# Redesigning a nanobody against a MADF domain protein

The surface covered by the starting nanobody was mostly helical, a patch of hydrophobic side chains bordered by charged and polar ones. It belonged to a MADF domain-containing protein from Arctia plantaginis, and the sequence used may be just one domain. All structures and binding effects described here were inferred by computation, and none was observed in an experiment.

Target: MNEELLISLVQKYRELYDLGDPRYHDEQRRMNIWQEIAQILNETPANCKERWKRIRDNYRRAKKLRVTKSGQAATNIKPIRFDKELSFLSPFICNEHNKI

Starting nanobody: QVQLQESGGGLVQPGGSLRLSCAASGSIKFTDHMGWYRQAPGKQREPVAISLRGGSDLYAEPVKGRFTISRDNAQNKVYLQMNSLKPEDTAVYYCWLYRKLTKVGSWGQGTQVTVSS

Backbone model:
């Protein structure tokens, strides 16, 4: 699966990641979006959703790790996978007490 | 059902340019996704450039900055300008249209692009 294209496609559909979007909880709308993404990528909607969940969760963990590190540990941390491509998620990543 | 026909493929040296055209038999709508895909020998067909409904363009990473998709809905055409071509761009290139209203995708027959010295 072309993960860079998947990320770019998700970014185009604010309903998938922006809790403030009026269609965020519209399950029929979200299903239709995943079907469109799957058609573009020549994949199944389930595979696209699963891969996105892994990418998002890995990014959330990597960002949380960098927040809790300091000093010398920060200089030794590997670059975050897809950090530039996923930067649009930064305002929407929830911490544990703000999870939806 | 929309029929798609590609043209403009051929043999080109590394560093060269080609412009692919895709003619649609029916009206292209603003709500359609359109794109170019390619299939190299022994590989799966993969997206290259996508013109999303609403006018956004997306590119596969290997072609960013080198390829440009454009569409002309009035003329029922989509184009792929390919610059700085490399041997790894050698493939059959397919035009694709996705009609959102019907959820039906249509493929062209493909045009060969060969990049070789």
């Amino acid at each position: 699966m072309n993960e860079e294209l998947l990320i770019s496609l998700v970014q185009k559909y604010r309903e998938l990641y922006d809790l403030g979007d009026p269609r965020y909880h519209d399950e029929q709308r979200r299903m239709n979006i995943w079907q469109e993404i799957a058609q573009i990528l020549n994949e199944t909607p389930a595979n696209c959703k699963e891969r996105w969940k892994r990418i998002r969760d890995n990014y959330r963990r990597a960002k949380k790790l960098r927040v809790t590190k300091s000093g010398q540990a920060a200089t030794n941390i590997k670059p975050i996978r897809f950090d530039k491509e996923l930067s649009f998620l930064s305002p929407f990543i929830c911490n544990e007490h703000n999870k939806i | 059902q929309v029929q798609l026909q590609e043209s403009g493929g051929g043999l080109v040296q590394p560093g060269g340019s080609l412009r692919l055209s895709c003619a649609a038999s029916g009206s292209i709508k603003f709500t359609d996704h359109m794109g170019w895909y390619r299939q190299a020998p022994g590989k799966q067909r993969e997206p290259v450039a996508i013109s999303l409904r609403g006018g956004s363009d997306l590119y596969a990473e290997p072609v960013k900055g080198r390829f440009t998709i454009s569409r002309d809905n009035a003329q029922n055409k989509v184009y792929l300008q390919m610059n700085s071509l490399k041997p790894e761009d050698t493939a059959v290139y397919y035009c694709w249209l996705y009609r959102k209203l019907t959820k039906v995708g249509s493929w062209g027959q493909g045009t060969q692009v060969t990049v070789s010295s």

Numbering runs sequentially along each chain, without an antibody numbering scheme. The binder's CDR2 loop lay across target Leu5, Ser8, Leu9 and Lys12. Its CDR3 loop met target Gln35, Glu36, Gln39 and Ile40, while CDR1 and the framework added further contacts. Every change below was made to the binder's current lead, initially the starting nanobody.

## Arg53 to Met, Ser56 to His, Leu58 to Ile, Tyr98 to Val

The predicted effect of these changes was much weaker binding, and the variant had no reliable pose. Methionine could not keep Arg53's salt bridge to target Glu36, and histidine added bulk beside target Lys12. Either might have mattered, but the four changes could not be separated.

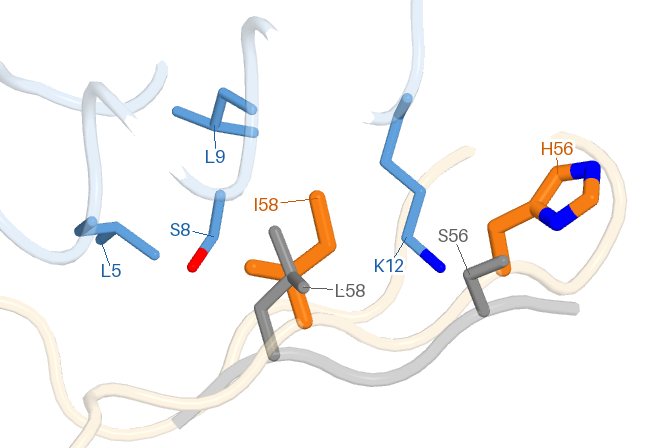
Leu58 to Ile and Ser56 to His by target Leu5, Ser8, Leu9 and Lys12, with old side chains gray, new ones orange and target residues blue. Throughout, dashed lines are the polar contacts of just the one model drawn; the text counts only contacts that most of the models share.

## Leu52 to Arg, Leu58 to Tyr, Tyr59 to Asn, Tyr98 to Phe

With this set, the binder was predicted to grip the target far worse, and its placement became uncertain. Both leucines had rested on target Leu9. Arginine at 52 may have repelled the neighboring target Lys12, and tyrosine at 58 may have been too large.

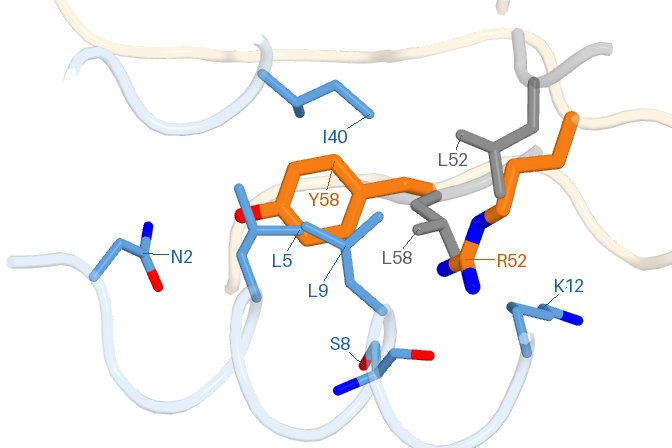
Leu58 to Tyr and Leu52 to Arg, overlaid on the earlier pose, by target Leu5, Leu9 and Lys12.

## Leu58 to Met

If this change went ahead, the current lead was expected to remain by far the better binder. Methionine kept leucine's contacts with target Leu5, Ser8 and Leu9 and also reached Lys12. Binder His33 left target Ile40 and gained a hydrogen bond to Tyr13. These contacts did not explain the drop, though methionine's flexibility may have made it costlier to hold in place.

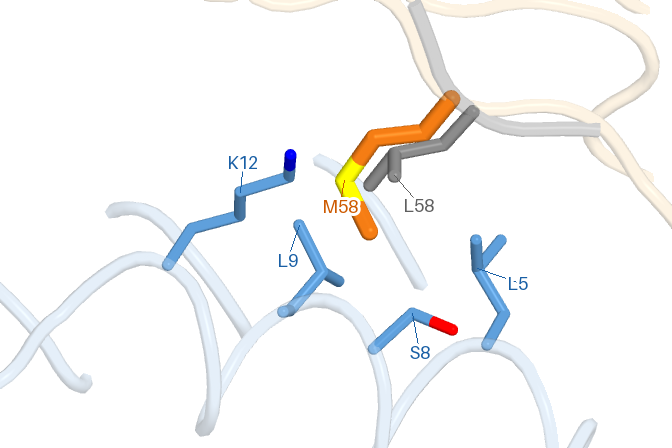
Leu58 to Met by target Leu5, Ser8, Leu9 and Lys12.

## His33 to Gly, Leu52 to Ile, Arg53 to Ala, Tyr98 to Phe

In silico, this variant's affinity fell steeply, and no convincing pose emerged. His33 had hydrogen-bonded to target Glu36, and Arg53 had formed a salt bridge with it. Glycine and alanine side chains can do neither, so the carboxylate plausibly lost two partners at once.

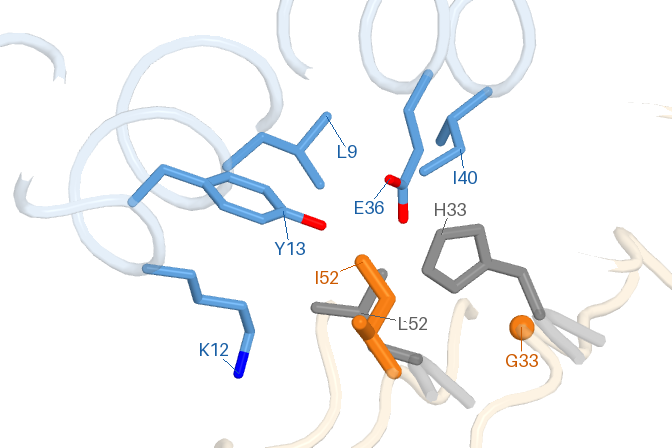
Leu52 to Ile and His33 to Gly by target Leu9, Lys12, Glu36 and Ile40.

## Leu58 to Ile

The predicted effect of isoleucine alone was stronger binding, and this variant became the current lead. It kept contact with target Leu5 and Leu9 and exchanged Ser8 for Lys12, while binder His33 lost its packing on target Ile40. Methionine had also reached Lys12, so that contact was no sufficient explanation. Isoleucine branches close to the backbone, and its stiffer shape may have suited this hydrophobic patch.

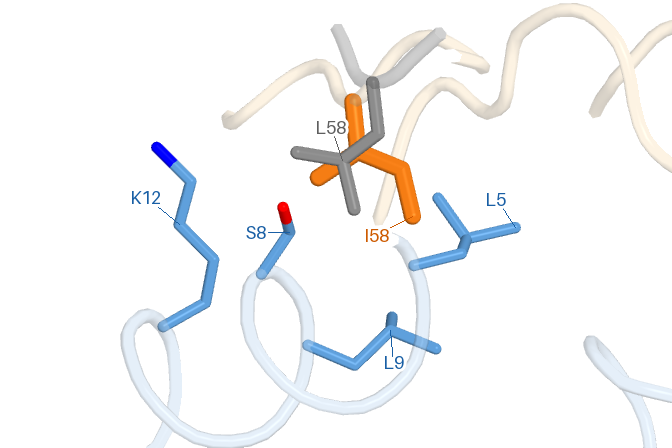
Leu58 to Ile by target Leu5, Ser8, Leu9 and Lys12.

## His33 to Asn, Leu52 to Ala, Arg53 to Lys, Ile58 to Pro

With these changes, the modelled binder gripped the target worse and sat in a different place. Asn33 hydrogen-bonded to target Asn95, and the other three new residues only grazed target Ser90, Pro91, Cys94 and Asn95. Losing two hydrophobic anchors on target Leu9 may have released the original pose.

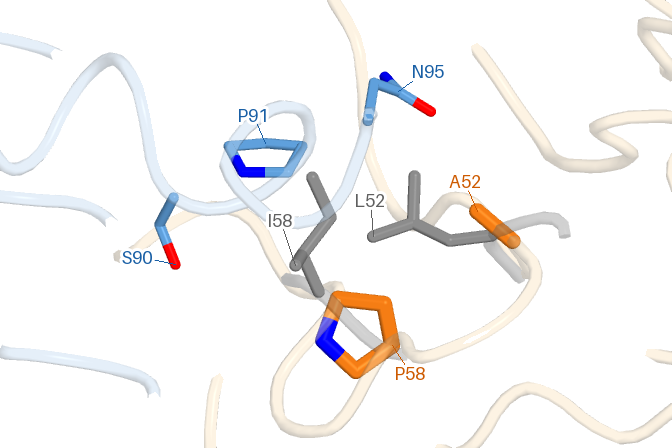
Leu52 to Ala and Ile58 to Pro, with the old binder overlaid on the new pose, by target Ser90, Pro91 and Asn95.

## Ser56 to Gly, Ile58 to Leu, Tyr98 to His, Lys100 to Gly

Against this variant, the current lead was predicted to stay much the better binder. No dependable pose was found. The set undid the favorable isoleucine and removed Lys100's salt bridge to target Glu36, and two new glycines may also have loosened the loops.

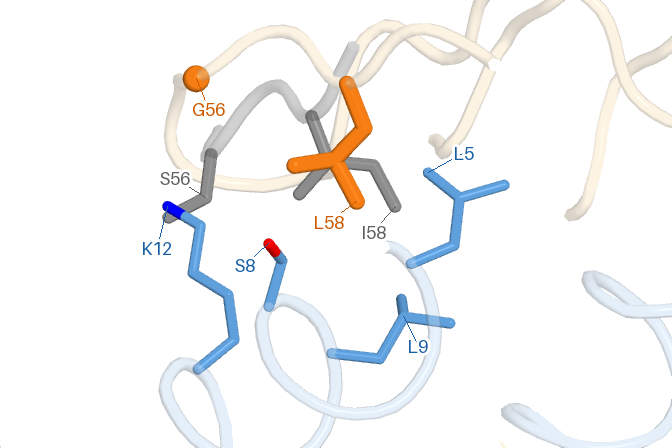
Ile58 to Leu and Ser56 to Gly by target Leu5, Ser8, Leu9 and Lys12.

## Ile50 to Phe, Leu52 to Arg, Arg53 to Lys, Lys100 to Arg

Computed affinity declined sharply here, leaving the pose unresolved. The swaps at 53 and 100 preserved positive charge for target Glu36. However, phenylalanine may have crowded target Ile40, and arginine again replaced a leucine that had packed against target Leu9 and Lys12.

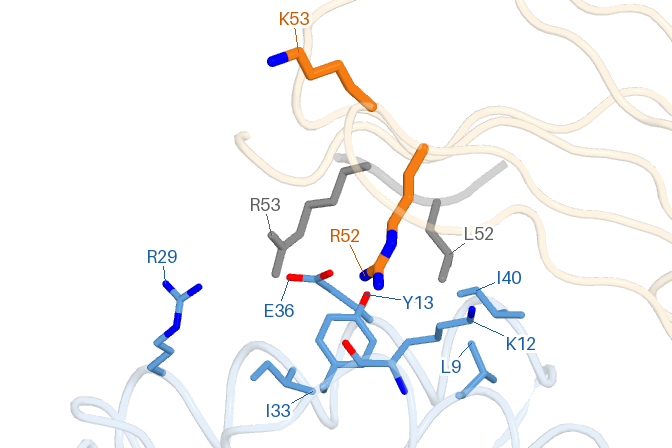
Leu52 to Arg and Arg53 to Lys, overlaid on the earlier pose, by target Leu9, Lys12, Arg29 and Glu36.

## Arg53 to Lys, Ser56 to Lys, Tyr59 to Phe, Tyr98 to Gly

Binding was predicted to become much weaker with this combination, which could not be placed with confidence. Lysine at 56 put a positive charge where serine had touched target Lys12, and glycine removed the ring that had rested on target Gln39. Both were plausible costs.

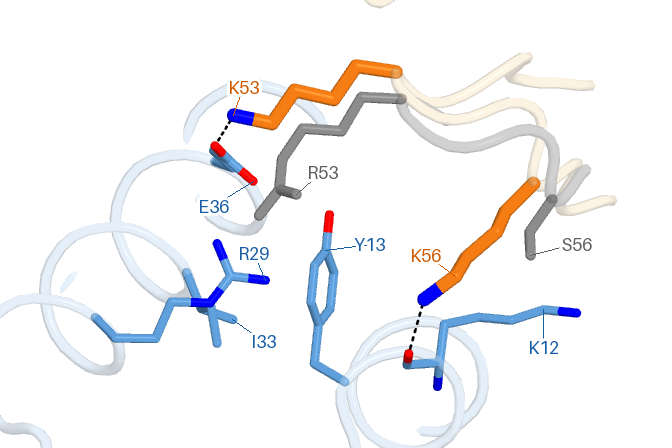
Arg53 to Lys and Ser56 to Lys by target Lys12, Arg29 and Glu36.

## His33 to Asn, Asp57 to Trp, Tyr98 to Phe, Lys103 to Asn

Carrying these changes, the binder was expected to hold the target less well. Phe98 still packed against target Gln39, and Trp57, like the aspartate, only brushed target Lys12. The hydrogen bonds from position 33 to target Glu36 and from 103 to target Gln35 disappeared, as did Lys100's packing on Glu36. This thinning of contacts along one helix probably contributed.

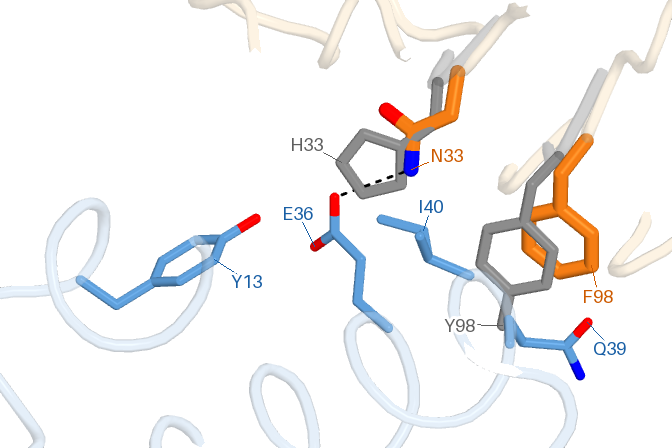
His33 to Asn and Tyr98 to Phe by target Tyr13, Glu36, Gln39 and Ile40.

## Arg53 to Glu, Asp57 to Arg, Tyr59 to Glu, Tyr98 to Glu

If these were adopted, the result was predicted to fall far short of the current lead. It had no trustworthy pose. Glutamate at 53 turned an attraction to target Glu36 into a likely repulsion, while Glu98 added another acid nearby and Arg57 brought positive charge toward target Lys12.

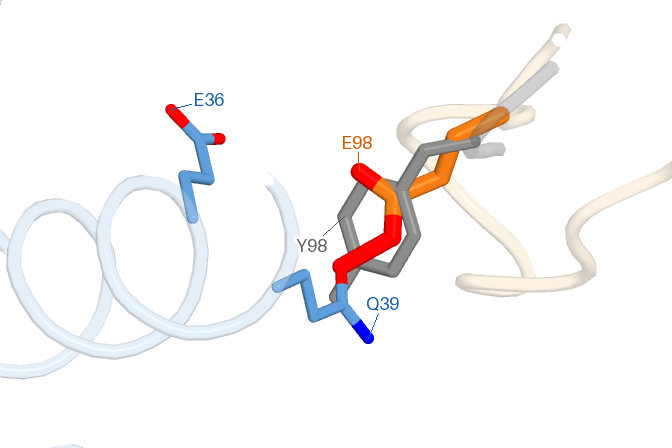
Tyr98 to Glu by target Glu36 and Gln39.

## Lys29 to Ser, Asp57 to Leu, Lys100 to Tyr, Gly105 to Gln

In silico, affinity improved over the current lead, and all four changes were carried forward. Tyr100 packed against target Glu36 without lysine's salt bridge, so that particular charge pair was dispensable here. Gln105 added a hydrogen bond to target Gln39, which glycine had not steadily touched. Position 29 stayed out of steady contact and 57 remained marginal, making CDR3 the likelier, though unproven, source of the gain.

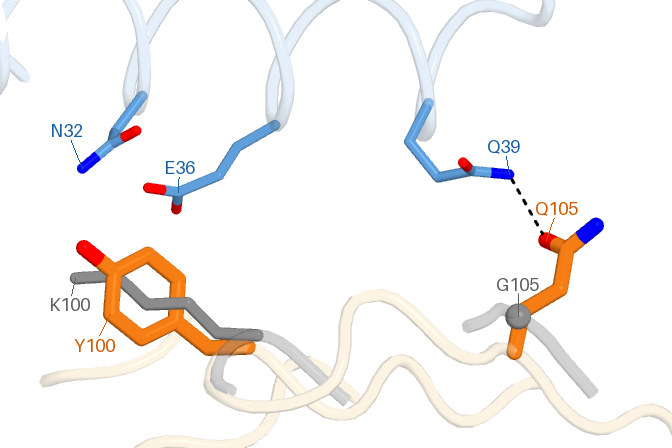
Lys100 to Tyr and Gly105 to Gln by target Asn32, Glu36 and Gln39.

## His33 to Asn, Tyr98 to His, Leu101 to Ser, Lys103 to Phe

The expected effect was stronger binding, so this variant became the current lead. Tyr98 had only packed on target Gln39, whereas His98 also hydrogen-bonded to it and touched Glu36. Lys103 had by now only skimmed target Asn32 and Gln35. Phe103 lay against both and against Gln39, to which it also made a backbone hydrogen bond. Flat rings can cover such polar side chains without burying a new charge, which may have helped.

Asn33 kept the hydrogen bond to target Glu36, and Ser101, like the leucine, made no lasting contact. Binder Gln105 lost its bond to target Gln39, and binder Arg53 was no longer close to the like-charged target Arg29. Asn33 and His98 had each appeared in poorer variants, so their value may have depended on the accompanying changes.

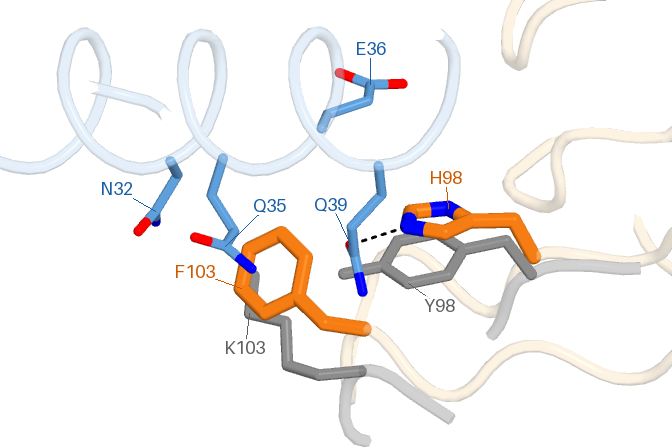
Lys103 to Phe and Tyr98 to His by target Asn32, Gln35, Glu36 and Gln39.

## Leu57 to Ile, Tyr59 to Phe, Tyr100 to Ile, Gln105 to Lys

With this group, the binder's predicted grip was far worse. Tyr100 had come to span target Asn32 and Glu36, but isoleucine reached only Glu36. Binder Asn33 and His98 lost contacts with target Glu36, Phe103 left target Asn32, and Arg53 again approached target Arg29. Lys105 gained packing and a hydrogen bond on target Gln39, while 57 and 59 stayed peripheral. The tyrosine ring may have been supporting its neighbors.

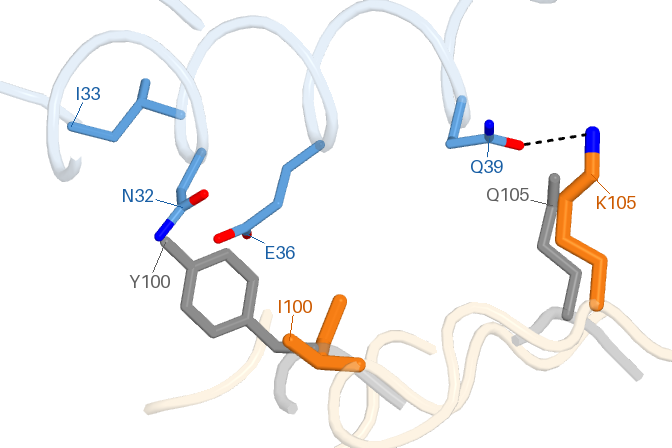
Tyr100 to Ile and Gln105 to Lys by target Asn32, Ile33, Glu36 and Gln39.

## Ser56 to Gln

Set against this single change, the current lead was computed to be much the better binder. Serine had sat snugly on target Lys12, whereas glutamine only grazed Leu5, Ser8 and Lys12. Binder Glu61 lost its packing on target Glu4, and Phe103 lost its packing on target Gln39. The longer side chain may have nudged the whole binder out of position.

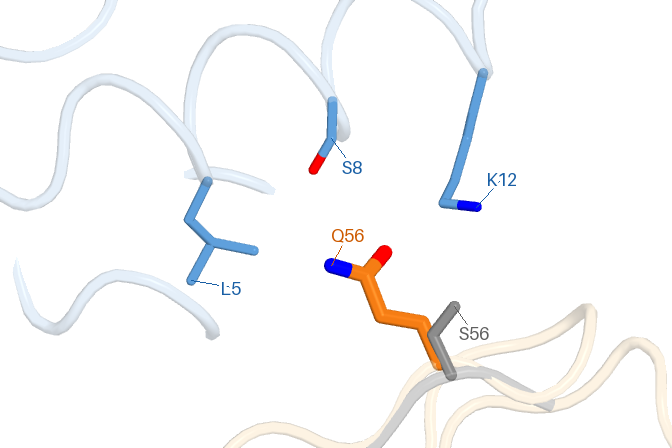
Ser56 to Gln, with the old binder overlaid on the new pose, by target Leu5, Ser8 and Lys12.

## Ile58 to Pro

Modelled affinity dropped heavily with proline, and no credible pose remained. In the current lead, Ile58 covered target Leu5, Ser8, Leu9 and Lys12. Proline has less reach and lacks a backbone amide hydrogen, so it may have both uncovered this patch and distorted CDR2.

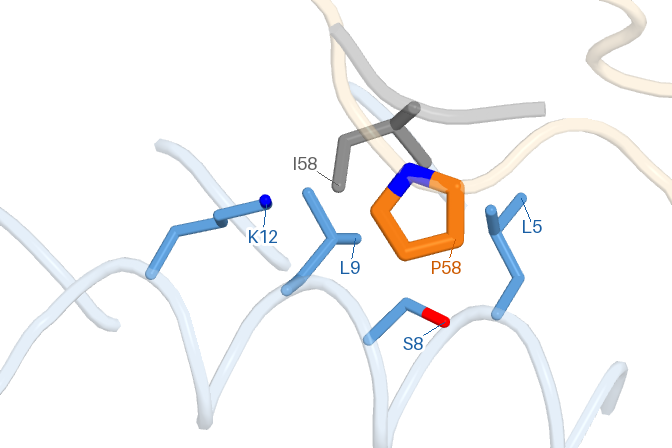
Ile58 to Pro, overlaid on the earlier pose, by target Leu5, Ser8, Leu9 and Lys12.

## The final design

The best design overall was the variant that introduced Phe103. It differed from the start at Ser29, Asn33, Leu57, Ile58, His98, Tyr100, Ser101, Phe103 and Gln105. It was predicted to bind far better, with a confidently modelled interface.

Final nanobody: QVQLQESGGGLVQPGGSLRLSCAASGSISFTDNMGWYRQAPGKQREPVAISLRGGSLIYAEPVKGRFTISRDNAQNKVYLQMNSLKPEDTAVYYCWLHRYSTFVQSWGQGTQVTVSS

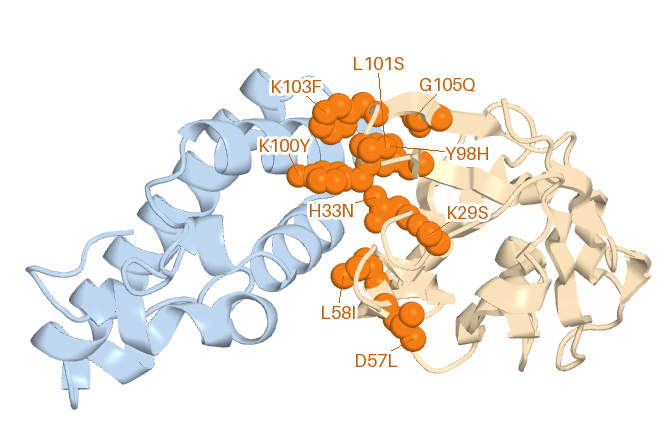
The final complex, with the target pale blue, the binder pale orange and side chains that differ from the start as orange spheres.

## What this target wants from a binder

On target Leu5, Leu9 and Lys12, the predictions favored branched hydrophobic side chains at binder positions 52 and 58, with a small serine at 56. The firmest evidence came from single changes: isoleucine outperformed leucine at 58, while methionine or proline there, and glutamine at 56, were strongly disfavored.

Along target Asn32, Gln35, Glu36 and Gln39, the predictions favored rings at binder 98, 100 and 103, with Arg53 and a hydrogen-bond donor at 33 facing Glu36. These preferences came from grouped changes and were less certain individually. Binder Trp96 and Tyr37 held target Ile40, and binder Pro47 covered target Leu5, but none was varied.

The modelled results argued against positive charge beside target Lys12, acids near target Glu36, and stripping interface side chains down to glycine or alanine. An extra contact did not by itself ensure better predicted binding, so each change had to be judged across the whole interface.